# Refining a nanobody against ribosomal RNA small subunit methyltransferase D

The starting design was a 122-residue nanobody (VHH) that sat across two helical stretches and the adjoining loops of ribosomal RNA small subunit methyltransferase D from Pseudomonadota. All structures and binding effects described here were computed, not measured.

Target sequence: MARAEGGQLRIIGGCWRGRRLPVPAGAHPGLRPTPDRVRETLFNWVAPTIAGSRVLDAFAGTGALGFEAASRGAAEVLLIEQVPALAAGLRAAAAQLQATALQVICADSLHWLARGPAQPFDLVMLDPPFGQGLLAPALAALSAGWLTAGGVVYLELGVQERLPPLPVGWRLQRDKRAGQVRYVLVANDACTGRGQAR

Starting nanobody: QVQLAESGGGLVQAGGSLRLSCAASGRTEELAIMGWFRQAPGKERDFVAGIILAIGYIYYADSVKGRFTITRDNYKNTLYLQMDSLKPEDTAVYYCKGNPRGNGNPGSNSVWGQGTLVTVSS

Numbering runs sequentially along each chain, not by an antibody scheme, and residues belong to the nanobody unless assigned to the target.

All three binding loops took part. Ala32 and Ile33 of CDR1, with Ile52 of CDR2, covered a patch formed by target Ala114, Ala140, Ala141 and Ala144. Farther along CDR2, Ile55 met target Pro137, while Tyr57 and Tyr59 lay against target His111. CDR3 paired its backbone with the target segment from Ser143 to Leu147. Each variant was made from the incumbent, the best design up to that point.

## CDR3 and the alanine patch

The first variant changed Pro106 to His in CDR3, where the proline had only grazed target Pro120. Binding with this replacement was predicted to improve, and the variant became the incumbent. His106 made no lasting target contact, but Asn103 now rested against target Thr148. Removing the rigid proline may have let the loop settle differently.

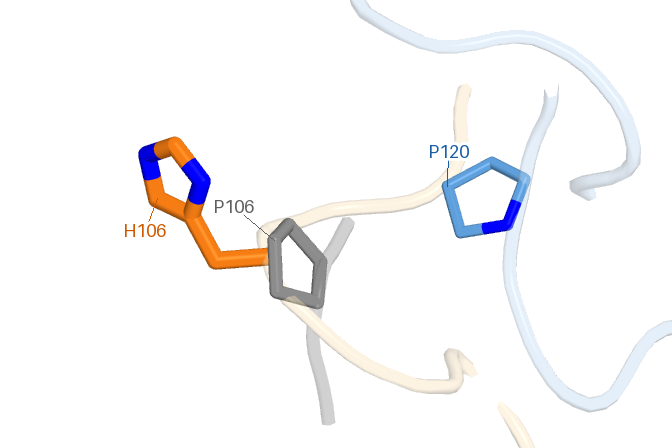
Pro106 to His near target Pro120, with the old side chain in gray, the new one in orange and the target in blue. Here and below, any dashes link polar atoms that lie close in one sampled model; a bond that most other predictions lack is treated as absent in the text.

Ile52 to Met altered the CDR2 residue lying on target Ala114, Ala140 and Ala141. Our model estimated that this diminished binding, so Ile52 stayed. Methionine reached target Leu113 but left target Ala140, while Asn109 gained a hydrogen bond to the backbone of target Ala144. A compact, branched side chain probably suited this surface of methyl groups better than a long, flexible one.

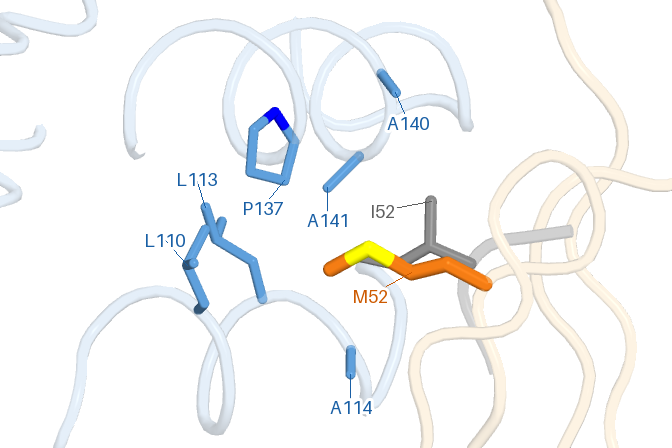
Ile52 to Met among target Leu113, Ala114, Ala140 and Ala141.

Gly102 to Asn added a side chain where CDR3 made backbone hydrogen bonds with target Ser143 and Gly145. Under this replacement, predicted binding was worse, and glycine was retained. Asn102 found hydrogen bonds to target Trp170 and the backbone of target Val168, but lost the one to target Gly145. Gly104 also lost its bond to target Leu147, and Asn103 its packing. Making room for the side chain apparently disturbed the backbone pairing.

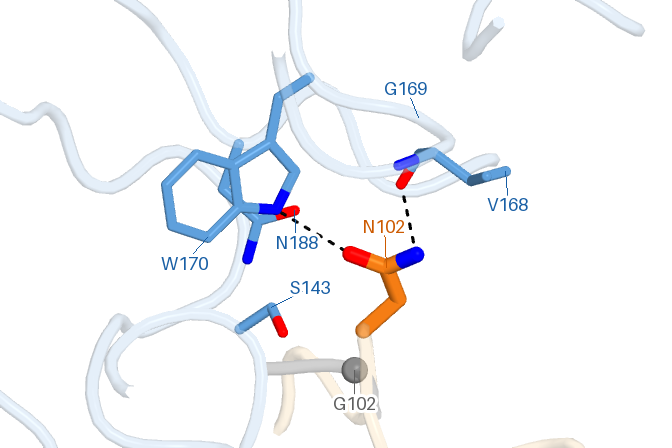
Gly102 to Asn with target Ser143, Val168 and Trp170.

Asn103, which rested on target Thr148 and Ala149, was next changed to Leu. Following this replacement, the modelled complex showed impaired binding, and the incumbent stood. Leucine kept target Ala149 and exchanged target Thr148 for Cys191. The site may prefer a side chain able to hydrogen-bond with the target or water.

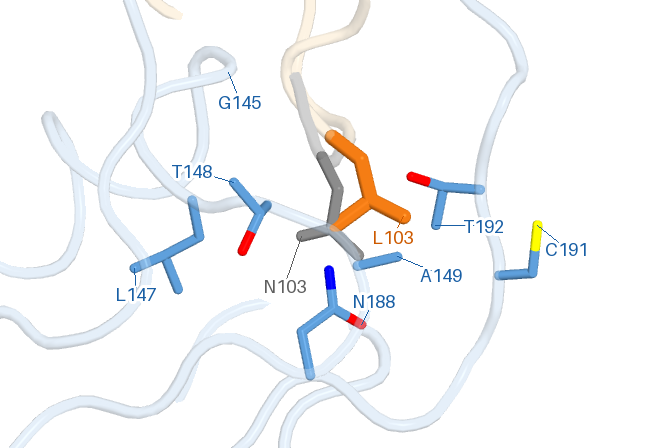
Asn103 to Leu beside target Thr148, Ala149 and Cys191.

## CDR2 and the edges of the interface

Gly50 to Val enlarged a CDR2 residue that scarcely reached target Ala114. Binding with valine was predicted to hold, and the replacement was not adopted. Val50 packed against target Ala114, but Ile52 lost contact with target Ala141, so the gain and loss may have cancelled.

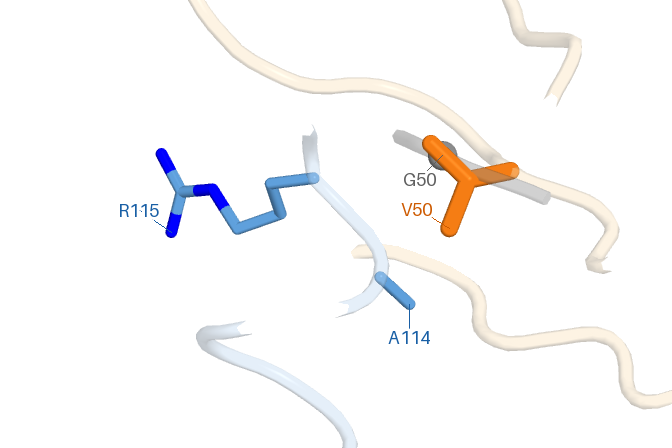
Gly50 to Val next to target Ala114 and Arg115.

Ile55 to Val trimmed the side chain resting on target Pro137. Our model estimated that this boosted binding, and Val55 joined His106 in the incumbent. Valine kept the proline contact, and Asn109 gained a hydrogen bond to the backbone of target Ala144. The smaller residue may have eased the fit, although the local contacts offered no clear explanation.

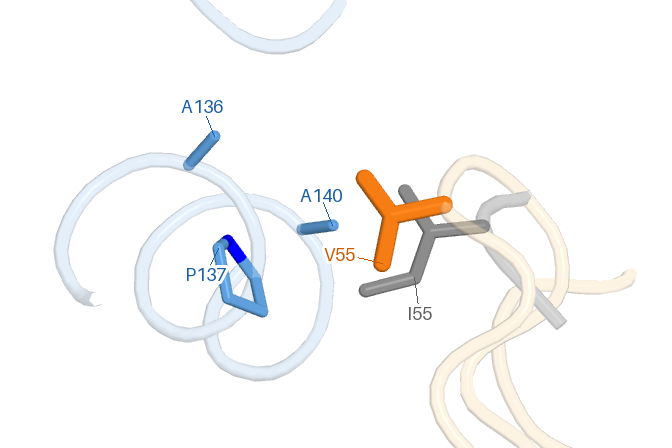
Ile55 to Val with target Ala136, Pro137 and Ala140.

Asn103 to Tyr replaced a residue that now hydrogen-bonded to target Asn188 as well as touching target Thr148 and Ala149. Under this replacement, computed binding was essentially unaffected, and Asn103 stayed. Tyrosine packed against all these partners and bonded to the backbone of target Asn188, while Asn109 lost its hydrogen bond. Unlike leucine, tyrosine retained a polar group, which may explain why it was tolerated.

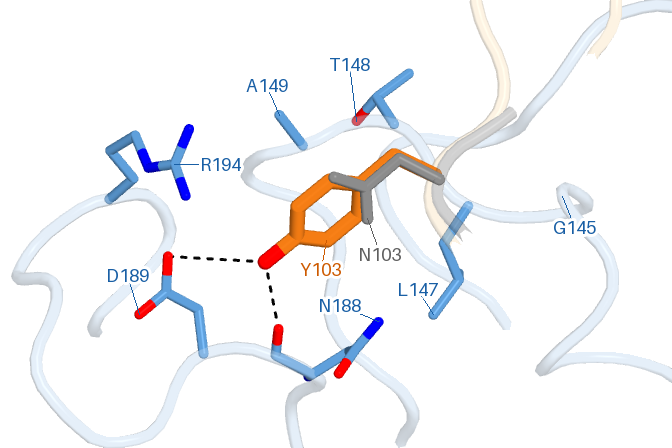
Asn103 to Tyr beside target Thr148, Ala149 and Asn188.

The next variant combined Tyr59 to Leu with Asn103 to Ser. Tyr59 had leaned on target His111, and Asn103 had engaged target Thr148, Ala149 and Asn188. Following both replacements, the complex showed about the same predicted binding, and neither was kept. Leu59 touched target Leu110 and His111, while Ser103 held on to target Ala149 and the bond to target Asn188. Framework residues Phe37 and Phe47 gained packing, but Ile52 left target Ala114 and Tyr57 lost its bond to target His111. These shifts may have balanced, though the replacements could not be judged separately.

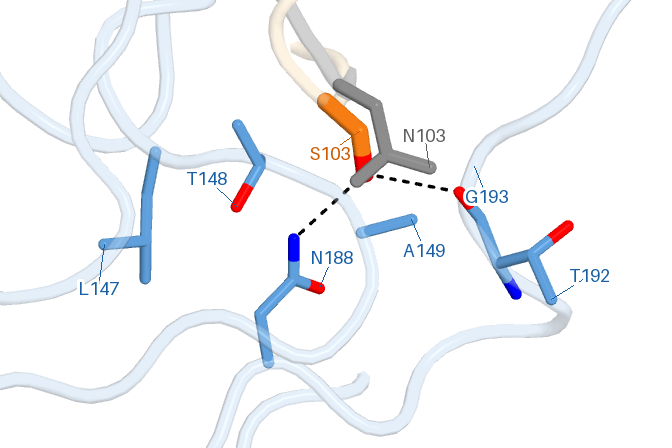
Asn103 to Ser beside target Thr148, Ala149 and Asn188.

## Around target Ala144 and Pro117

Ala32 to Trp changed a CDR1 residue that sat against target Ala144. Binding with tryptophan was predicted to worsen sharply, and Ala32 remained. The nanobody could no longer be placed reliably, so no new contacts could be read. The large indole ring probably could not fit where two alanines had met.

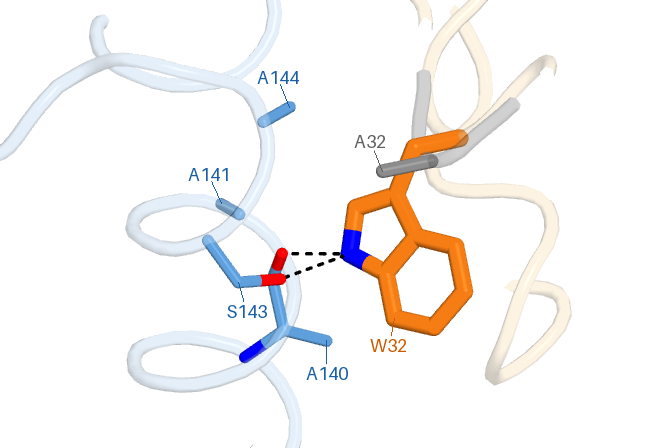
Ala32 to Trp with target Ala140, Ala141, Ser143 and Ala144.

Asn99 to Asp and Ser108 to Pro were made together in CDR3. Asn99 had touched target Pro117, whereas Ser108 had no consistent partner. Our model estimated that the pair boosted binding, and both were carried forward. Asp99 and Pro108 each packed against target Pro117. Arg101 gained contact with target Ser143, and Asn105 met target Ala149 and bonded to its backbone, although Asn103 and Asn109 lost hydrogen bonds. Proline may have stiffened the loop, and aspartate may have complemented nearby target Arg115, but neither was tested alone.

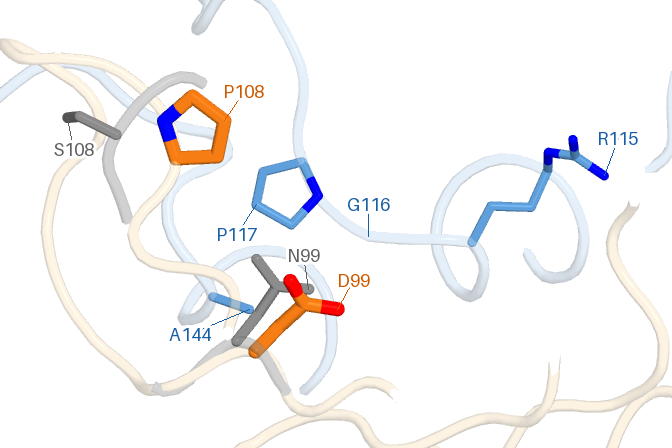
Asn99 to Asp and Ser108 to Pro around target Arg115, Gly116 and Pro117.

## CDR2 against the target helices

Tyr57 to Thr removed a ring that contacted target Leu110, His111 and Pro137 and hydrogen-bonded to that histidine. Under this replacement, predicted binding was better, and Thr57 entered the incumbent. Threonine merely brushed target Pro137, but Phe47 now reached target His111, and Tyr59 spread onto target Leu110 and Ala114. Despite its own contacts, the bulky tyrosine may have held its neighbors away from the helix.

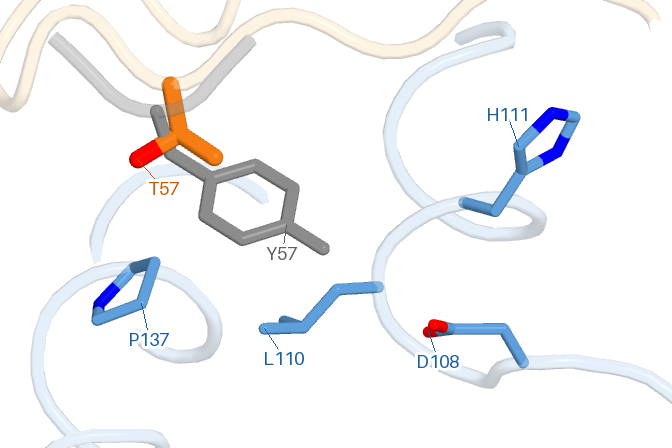
Tyr57 to Thr with target Leu110, His111 and Pro137.

Ile52 to Val was paired with Ala54 to Ile. Ile52 had covered target Ala114, Ala140 and Ala141, while Ala54 had only skimmed target Ala140. Following these replacements, the modelled complex showed severely impaired binding, and both were discarded. No dependable binding arrangement emerged. Lost packing at position 52, crowding at position 54, or both could have been responsible.

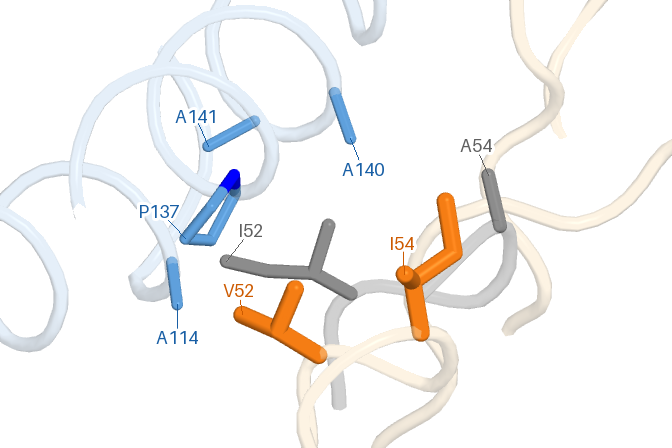
Ile52 to Val and Ala54 to Ile with target Ala114, Pro137, Ala140 and Ala141.

Tyr59 to Phe took the hydroxyl from a ring lying on target Leu110, His111 and Ala114. Binding with phenylalanine was predicted to hold, leaving the incumbent in place. The ring kept the same partners, suggesting that the hydroxyl contributed little.

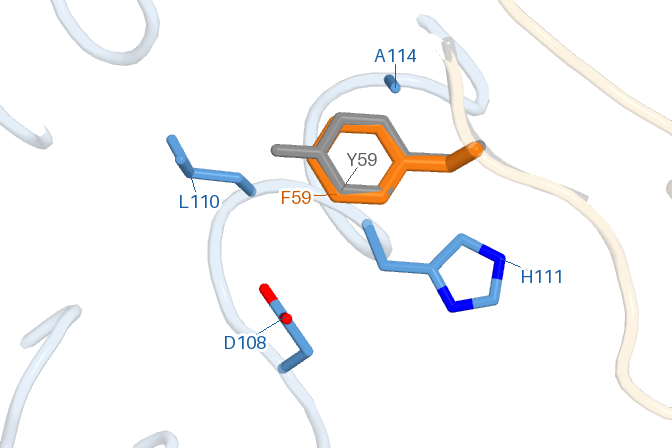
Tyr59 to Phe against target Leu110, His111 and Ala114.

Tyr59 to Val then removed the ring from those same contacts altogether. Our model estimated that this did not appreciably change binding, and Tyr59 again stayed. Valine kept target His111 and Ala114 but lost target Leu110, and the backbone of Tyr60 lost its bond to target His111. Modest nonpolar packing seemed sufficient here.

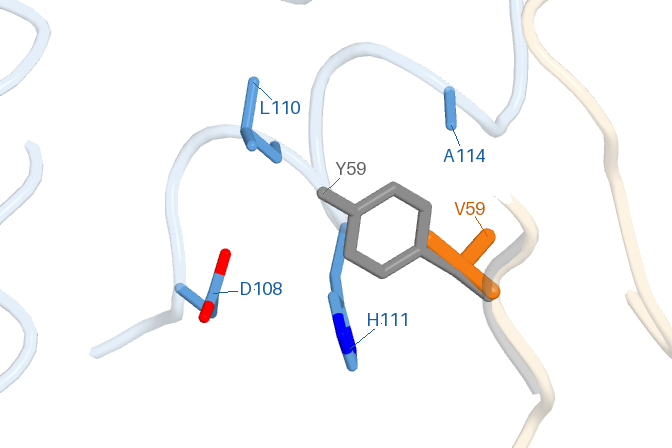
Tyr59 to Val with target Leu110, His111 and Ala114.

Val55 to Trp enlarged the residue resting on target Pro137. Under this replacement, computed binding was far worse, and valine was retained. The nanobody shifted on the target, and Trp55 found no stable partner. Phe47 came away from target His111, as did Ile52 from target Ala140. Together with the earlier preference for valine over isoleucine, this suggested that space at position 55 was limited.

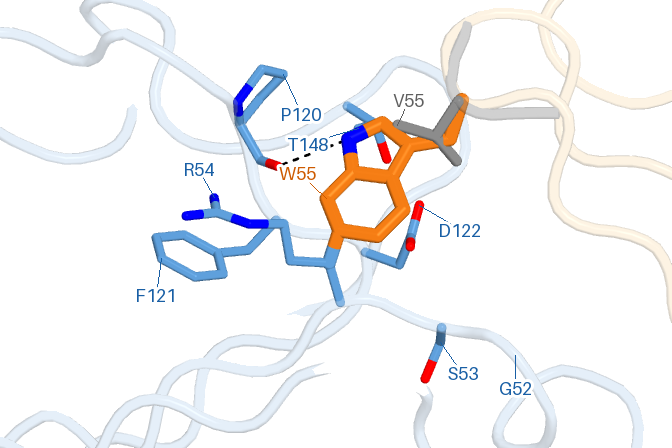
Val55 to Trp, with the earlier nanobody superimposed on the variant's pose and target Arg54, Pro120, Phe121 and Asp122 drawn.

## CDR3 at target Ala149

Asn105 to His changed a residue that touched target Thr148 and Ala149 and bonded to the latter's backbone. Following this replacement, the complex showed essentially unchanged predicted binding, and Asn105 was kept. Histidine retained only the packing against target Ala149, and Arg101 left target Ser143. Asn103 appeared to compensate, touching target Leu147 and bonding to the backbone of target Thr148 and Ala149.

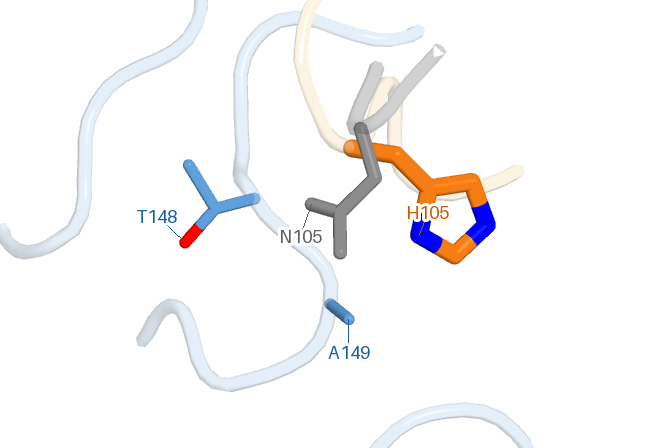
Asn105 to His beside target Thr148 and Ala149.

## The interface as a whole

The best design carried Ile55 to Val, Tyr57 to Thr, Asn99 to Asp, Pro106 to His and Ser108 to Pro. It was predicted to bind far better than the starting nanobody, and its interface was modelled with confidence.

Final nanobody: QVQLAESGGGLVQAGGSLRLSCAASGRTEELAIMGWFRQAPGKERDFVAGIILAVGTIYYADSVKGRFTITRDNYKNTLYLQMDSLKPEDTAVYYCKGDPRGNGNHGPNSVWGQGTLVTVSS

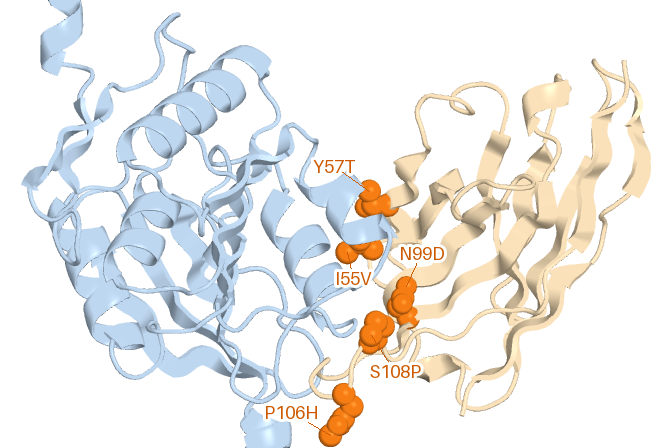
The final complex, with the target in pale blue, the nanobody in pale orange and side chains that differ from the start as orange spheres.

The predictions favored compact nonpolar side chains over the target's alanine patch and Pro137, supplied by Ala32, Ile33, Ile52 and Val55. Near target His111, they favored a small residue at position 57, with Phe47 and residue 59 doing the packing. Tyrosine, phenylalanine and valine served about equally at 59.

In CDR3, the favored design kept Gly102 and Gly104 for backbone pairing and Lys97 for its bond to the backbone of target Arg115. It placed Asp99 and Pro108 together against target Pro117 and had histidine instead of proline at 106. Positions 103 and 105 accepted other side chains capable of hydrogen bonding.

The predictions argued most strongly against tryptophan at 32 or 55 and against combining Val52 with Ile54. They also disfavored methionine at 52, asparagine at 102 and leucine at 103. On this surface, a close fit of small side chains and backbone was generally favored over added bulk.